Design review of a minibinder against bacterial S23 ribosomal protein

The target is the bacterial S23 ribosomal protein, or possibly one domain of it: MVENKFNFEDLRVYQLVLELVDRIYELTKNWPREEVFGLTNQLRRAIVSILLNIAEGSSRTKKDFKHFLDLARGSLYECIACLQVALNQKYLSREEYQELYSRLQTVSKMISALKRSIK

The starting minibinder is: MTEEELEKMSLEELQELAIEMVRNGASKDELYFFFRFVKKNYPSYFFKFLVALVINGLASSEELLEFLDDFYEFEFEFDEQ

Computed backbone of the complex, before any changes:
Amino acid sequence: MVENKFNFEDLRVYQLVLELVDRIYELTKNWPREEVFGLTNQLRRAIVSILLNIAEGSSRTKKDFKHFLDLARGSLYECIACLQVALNQKYLSREEYQELYSRLQTVSKMISALKRSIK
Amino acid sequence: MTEEELEKMSLEELQELAIEMVRNGASKDELYFFFRFVKKNYPSYFFKFLVALVINGLASSEELLEFLDDFYEFEFEFDEQ
């Protein structure tokens, strides 16, 4: 029997990433139009990838969950790289960058804690 | 299905419809119409509906990311009219 031992909606990390998805979509609305299929798409794709991989992994075996958490961490680093480029291009303020960086660090720590709990 | 039919449905019914559409092999155009409706009328649930497809084993994360790429390209062309 496949069990739903974790309601992924109750996972704090899932909720934080969902909030970040909304924040990044709102933040990037006003980025230059030439970035719609460039940096904007790459950043949006990366944050959504974190969300989907956490959700997909939570519905799988414990070994698979670790793998999906590794994929989510890779996408998290991509988000940071995209944000650094956006900061350098002045698409977002230093304050906005620091906000997002801090929230992504929190997500990274939670991913690590989840991985440790799985063994 | 029509926008008027979707407007009469609850969020729970809309989520079940999304699941049923994918299980039954709905066309890309049908899925784009449905998800455009959800994004317009229930924007906070758009990503939750995508997650529901993943947890029900109806799509991988990679398949949904590819769908989103195509969906946004579709919306971009539509909004230029």
């Amino acid at each position: 029997m496949v069990e739903n031992k974790f309601n992924f909606e109750d996972l704090r990390v899932y909720q934080l990433v969902l909030e970040l998805v909304d924040r990044i979509y709102e933040l990037t609305k006003n980025w230059p139009r030439e970035e719609v299929f460039g940096l904007t798409n790459q950043l949006r794709r990366a944050i959504v990838s974190i969300l989907l991989n956490i959700a997909e992994g939570s519905s799988r075996t414990k070994k698979d969950f670790k793998h999906f958490l590794d994929l989510a961490r890779g996408s998290l680093y991509e988000c940071i790289a995209c944000l650094q480029v956006a900061l350098n291009q002045k698409y977002l303020s230093r304050e906005e960058y620091q906000e997002l960086y801090s929230r992504l660090q929190t997500v990274s720590k939670m991913i690590s804690a989840l991985k440790r709990s799985i063994k | 299905m029509t926008e008027e039919e979707l407007e009469k449905m609850s969020l729970e019914e809309l989520q079940e419809l999304a699941i049923e559409m994918v299980r039954n092999g709905a066309s890309k155009d049908e899925l784009y119409f449905f998800f455009r409706f959800v994004k317009k009328n229930y924007p906070s649930y758009f990503f939750k509906f995508l997650v529901a497809l993943v947890i029900n084993g109806l799509a991988s994360s990679e398949e949904l990311l590819e769908f989103l790429d195509d969906f946004y390209e579709f919306e971009f062309e539509f909004d230029e009219q």

All structures and outcomes here are computational rather than measured, with binding effects predicted by scoring modelled interfaces.

The first candidate, Ile55Leu/Ser60Glu in the binder, ranks far worse than the starting design, which remains the incumbent. Leu55 keeps isoleucine's contact with target Phe8 and adds target Ala55. Ser60 only grazes target Glu56, but Glu60 brings a second negative charge close to it. Repulsion is a plausible cost, although neither mutation is tested alone.

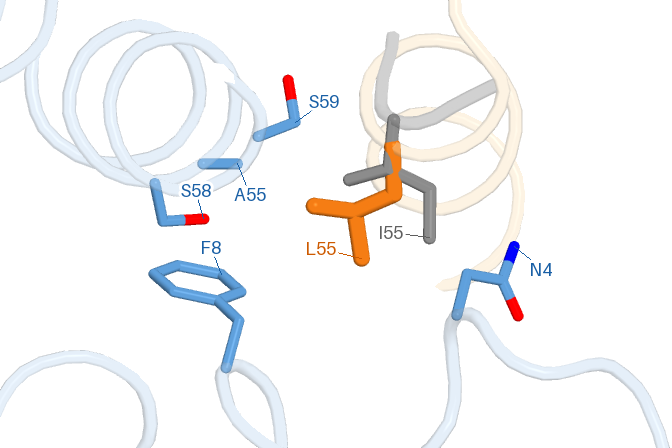
Ile55Leu is shown with the old side chain in gray, the new one in orange, and target residues including Phe8, Ala55 and Ser58 in blue. In every panel, a dashed line is a polar contact in that particular model; the text counts only contacts that most of the models share.

Val51Trp/Asp69Glu is predicted to be strongly deleterious. In the incumbent, Val51 nestles against target Phe8, Tyr14 and Leu51, while Asp69 forms a salt bridge with target Arg45. The candidate cannot be placed reliably on the target. Tryptophan may be too large for valine's niche, though the longer acid could also contribute.

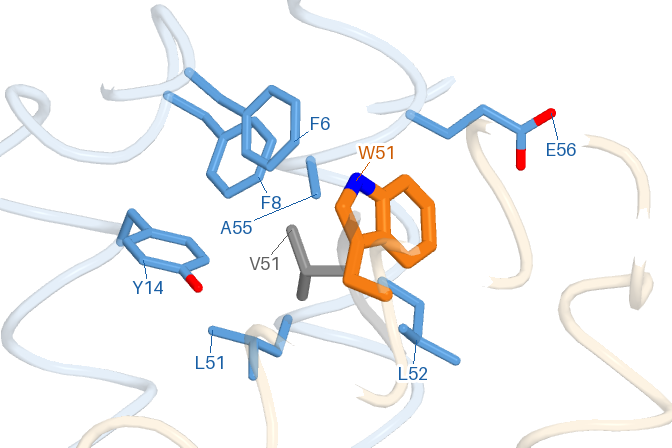
Val51Trp is shown with target residues including Phe8, Tyr14 and Leu51.

Ile55Met/Leu65Phe comes out far behind in the prediction. Met55 reaches beyond target Phe8 to Phe6, Ala55 and Glu56, while Phe65 keeps leucine's contacts with target Arg45, Val48 and Leu52 but loses Ser49. The binder shifts, separating its Phe47, Val51 and Val54 from target Val48, Tyr14 and Glu56, respectively. Contacts gained with target Val2 and Asn41 apparently do not compensate.

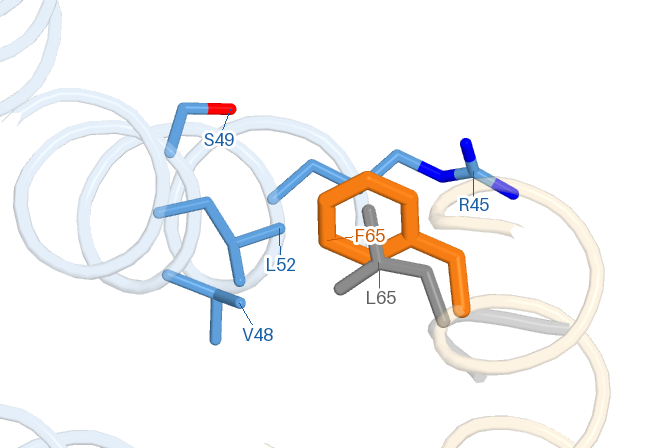
Leu65Phe is shown beside target Arg45, Val48, Ser49 and Leu52, with the old binder overlaid on the new pose.

Val54Ile underperforms badly in silico. Valine lies against target Ala55 and Glu56, whereas isoleucine touches target Leu52 and Glu56. So large a penalty for one extra carbon suggests a tight fit, though the contacts alone do not explain its size.

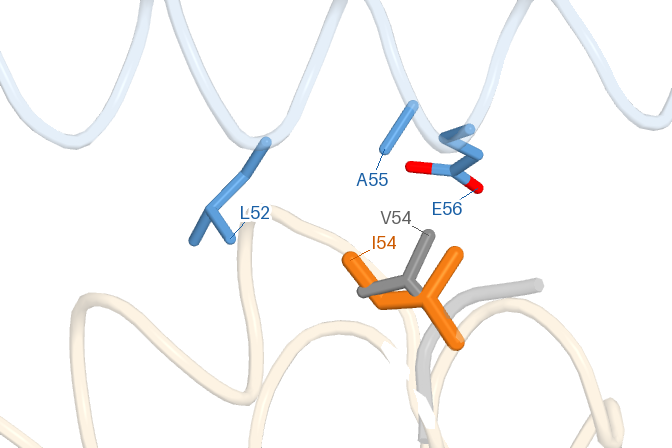
Val54Ile is shown with target Leu52, Ala55 and Glu56.

Leu65Phe on its own is far inferior by the score. Leucine fits among target Arg45, Val48, Ser49 and Leu52, and replacing it leaves the binding mode uncertain. Both side chains are hydrophobic, so the likely difficulty is the size and flat shape of the ring.

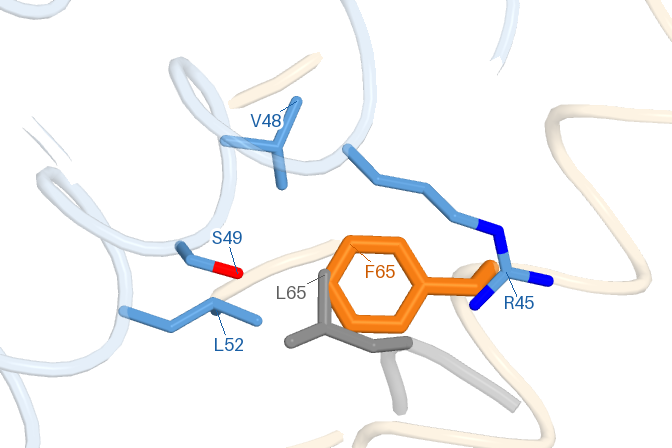
Leu65Phe is shown among target Arg45, Val48, Ser49 and Leu52.

Ile55Arg ranks better and becomes the incumbent. Where isoleucine touches target Phe8, arginine lies along target Ala55 and hydrogen-bonds to target Ser58. This spot seems to suit a long side chain whose carbon stem covers a nonpolar surface while its tip reaches a polar partner.

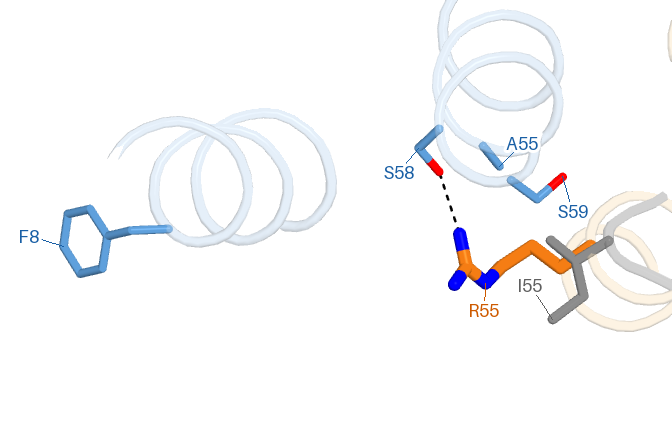
Ile55Arg is shown with target Phe8, Ala55, Ser58 and Ser59.

Glu66Phe/Leu68Asn falls far behind the new incumbent in the prediction. Binder Glu66 and Leu68 only brush target Arg45 and Val48, respectively, yet the candidate yields no dependable complex. Such light contacts explain little. Asparagine may weaken the binder's helix or internal packing, but its effect cannot be separated from phenylalanine's.

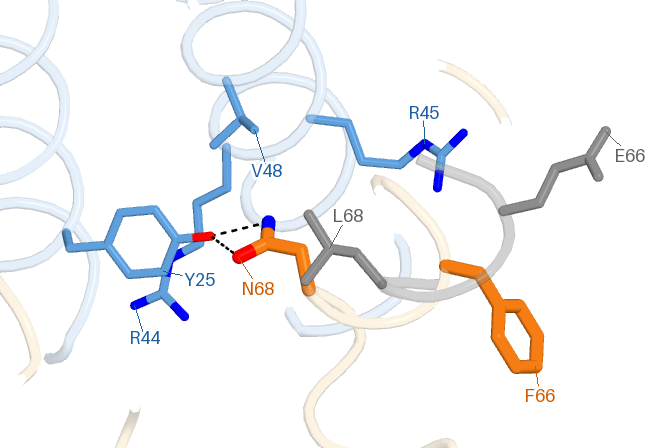
Glu66Phe/Leu68Asn is shown with target Tyr25, Arg44, Arg45 and Val48.

Lys48Pro ranks far worse. Both side chains touch target Leu18, so the explanation probably lies in the backbone. Position 48 is in the binder's fourth helix, where proline, lacking an amide hydrogen, could distort the segment carrying Phe47 and Val51.

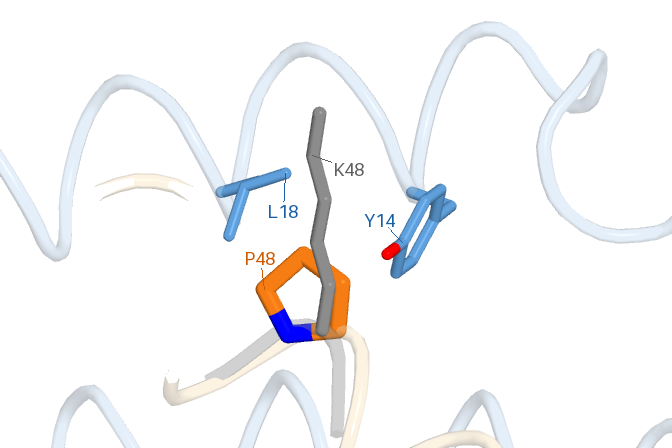
Lys48Pro is shown beside target Tyr14 and Leu18.

Phe47Lys/Glu62Asp is predicted to be highly deleterious. The incumbent's Phe47 rests against target Val21, Tyr25 and Val48, and its Glu62 pairs with target Arg45. The candidate's placement is unresolved. Lysine would bring charge onto a hydrophobic patch and aspartate would shorten the acid's reach, so either could be responsible.

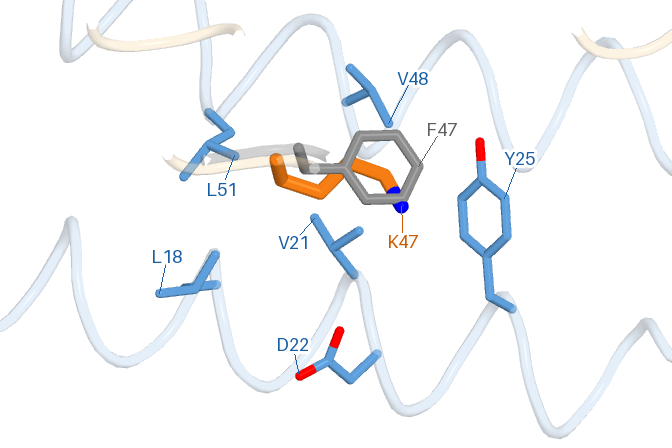
Phe47Lys is shown with target residues including Val21, Tyr25 and Val48.

Glu66Met/Asp69Lys is predicted to be roughly neutral and is not carried forward. Neither new side chain holds a lasting contact with the target, so Glu66's faint touch and Asp69's salt bridge, both with target Arg45, disappear. That bridge therefore looks dispensable.

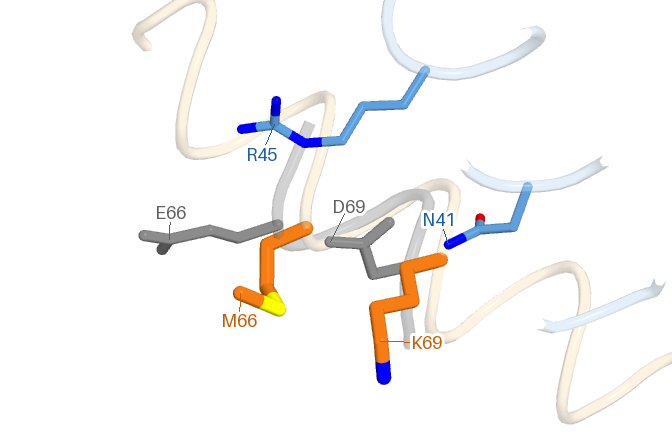
Glu66Met/Asp69Lys is shown with target Asn41 and Arg45.

With Val51Glu, the design is far inferior by the score. The incumbent's valine sits against target Tyr14, Leu51 and Ala55, and no trustworthy arrangement emerges with glutamate. Stripping water from a carboxylate to fit it into this largely nonpolar site is probably too costly.

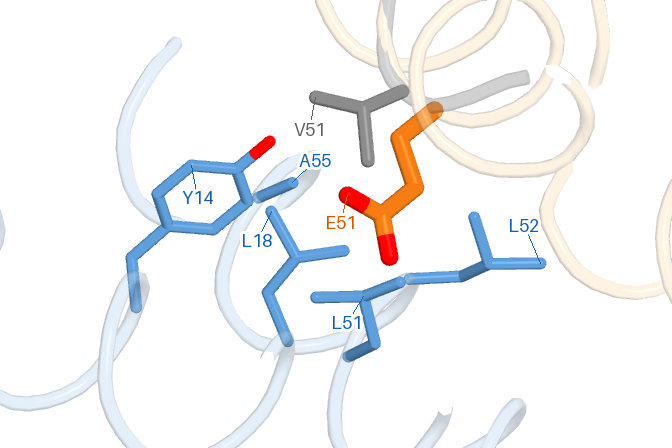
Val51Glu is overlaid on the earlier design's pose, near target residues including Tyr14, Leu51 and Ala55.

Ala59Leu/Ser61Pro underperforms severely in silico. Ala59, in a binder loop, hardly reaches target Glu56. Ser61, early in the fifth helix, hydrogen-bonds to the backbone of target Leu52 and engages target Glu56 through both side chain and backbone. Proline has neither a hydroxyl nor an amide hydrogen to donate, which could explain why the candidate has no reliable pose, although Leu59 may share the blame.

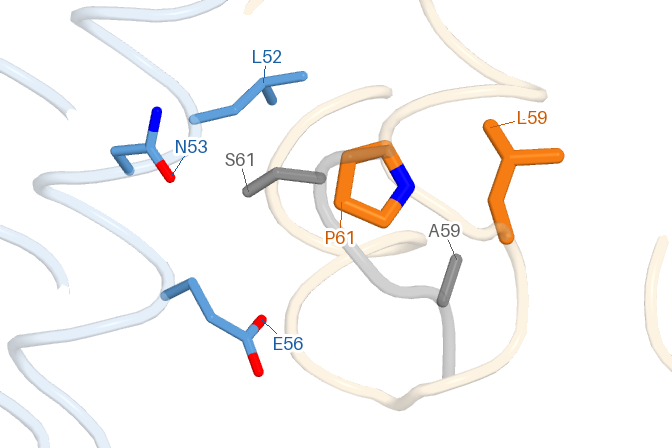
Ala59Leu/Ser61Pro is shown with target Leu52, Asn53 and Glu56.

Glu66Asp/Phe76Glu ranks about level with the incumbent, which stays. Asp66 turns a marginal contact with target Arg45 into a salt bridge, and binder Leu65 gains a backbone hydrogen bond to the same arginine. Glu76 exchanges phenylalanine's packing against target Arg33, Val36 and Phe37 for a salt bridge to Arg33. The polar gains may offset the lost packing.

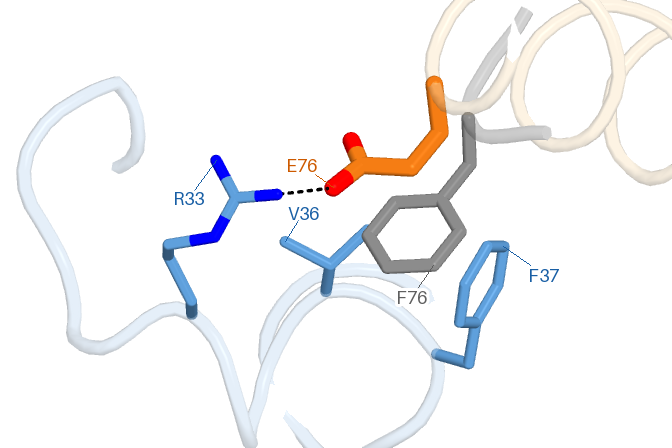
Phe76Glu is shown with target Arg33, Val36 and Phe37.

The prediction puts Lys48Tyr/Leu64Lys far behind. In the incumbent, Lys48 contacts target Leu18 and Leu64 contacts target Leu52, but the candidate cannot be positioned with confidence. Putting a charge into a contact between two leucines is a likely liability, and tyrosine's bulk may be another.

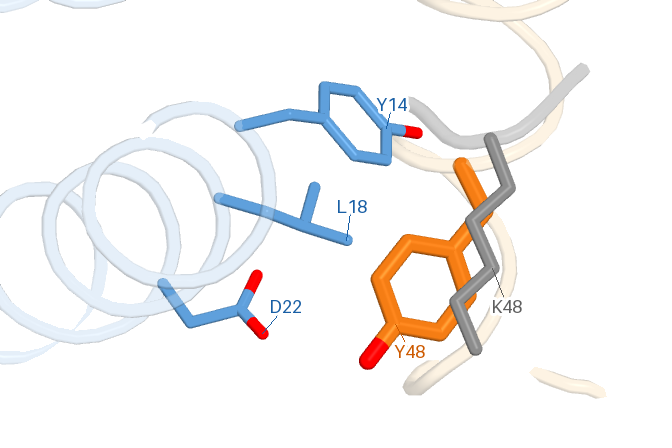
Lys48Tyr is overlaid on the earlier design's pose, beside target Tyr14, Leu18 and Asp22.

Tyr72Glu/Glu73Arg outperforms the incumbent in silico and replaces it. Glu72 preserves tyrosine's packing and hydrogen bond with target Tyr25, and Arg73 lies against target Phe37 as glutamate does. Nearby, binder Asp69 trades its salt bridge with target Arg45 for a hydrogen bond to target Asn41. Arginine often interacts well with aromatic rings, which may help, but the contacts do not settle the cause or credit either mutation.

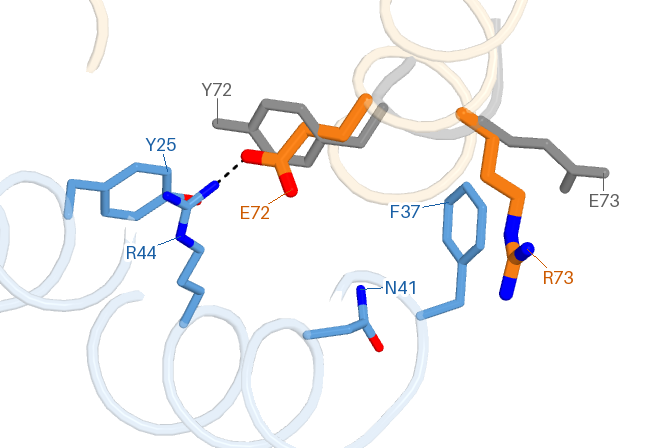
Tyr72Glu/Glu73Arg is shown with target Tyr25, Phe37, Asn41 and Arg44.

Val51Glu, made on this updated incumbent, again ranks far worse. Of valine's contacts with target Phe8, Tyr14, Leu51 and Ala55, glutamate retains only Tyr14. The salt bridge between binder Asp69 and target Arg45 returns without rescuing the candidate, supporting the inference that nonpolar packing at binder position 51 matters more.

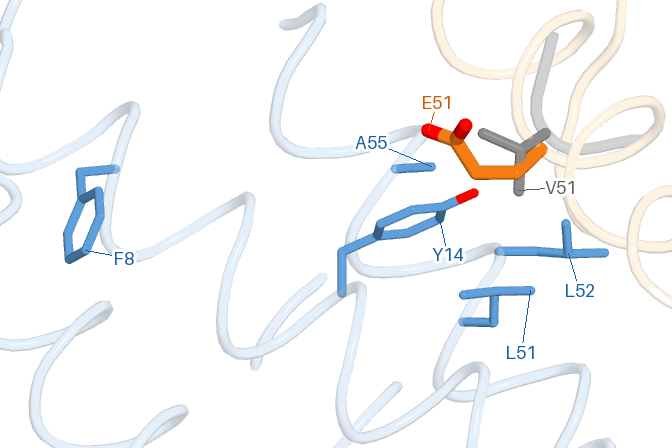
Val51Glu is shown with target Phe8, Tyr14, Leu51, Leu52 and Ala55.

The best design overall carries Ile55Arg/Tyr72Glu/Glu73Arg, ranks far better than the start and has a confidently predicted interface. Its sequence is: MTEEELEKMSLEELQELAIEMVRNGASKDELYFFFRFVKKNYPSYFFKFLVALVRNGLASSEELLEFLDDFERFEFEFDEQ

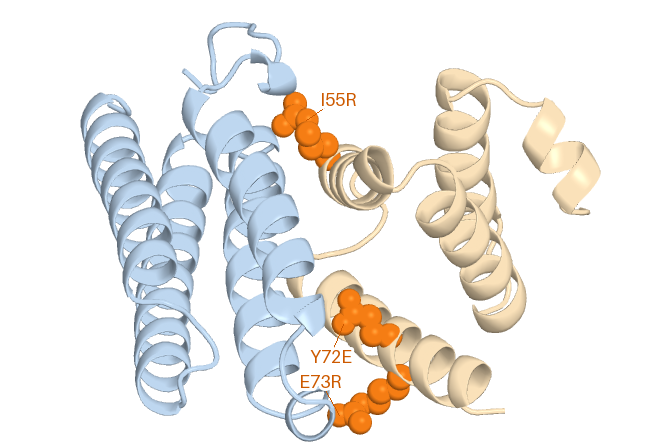
The whole final complex is shown with the target in pale blue, the binder in pale orange and the Ile55Arg/Tyr72Glu/Glu73Arg side chains as orange spheres.

The predictions favor a closely fitted hydrophobic center on the binder's fourth and fifth helices. Aromatic Phe47 covers target Val21, Tyr25 and Val48, while compact Val51 meets target Phe8, Tyr14, Leu51 and Ala55. Small Val54 sits against target Ala55 and Glu56, and aliphatic Leu64 and Leu65 share target Leu52. Beside them, binder Ser61 supplies hydrogen bonds to target Leu52 and Glu56. Single mutations support the choices at binder positions 51, 54 and 65, whereas the evidence for 47, 61 and 64 comes from paired changes.

Around this center, the predictions favor long polar side chains: Arg55 reaching target Ser58, and Glu72 together with Arg73 against target Tyr25 and Phe37. Binder positions 66, 69 and 76 appear more permissive, at least in certain pairs. The changes to avoid are added bulk at binder positions 54 and 65, an acid at 51 and proline at 48. Less certainly, the predictions also disfavor tryptophan at 51, lysine at 47 or 64, proline at 61, asparagine at 68, and an acid at 60 facing target Glu56.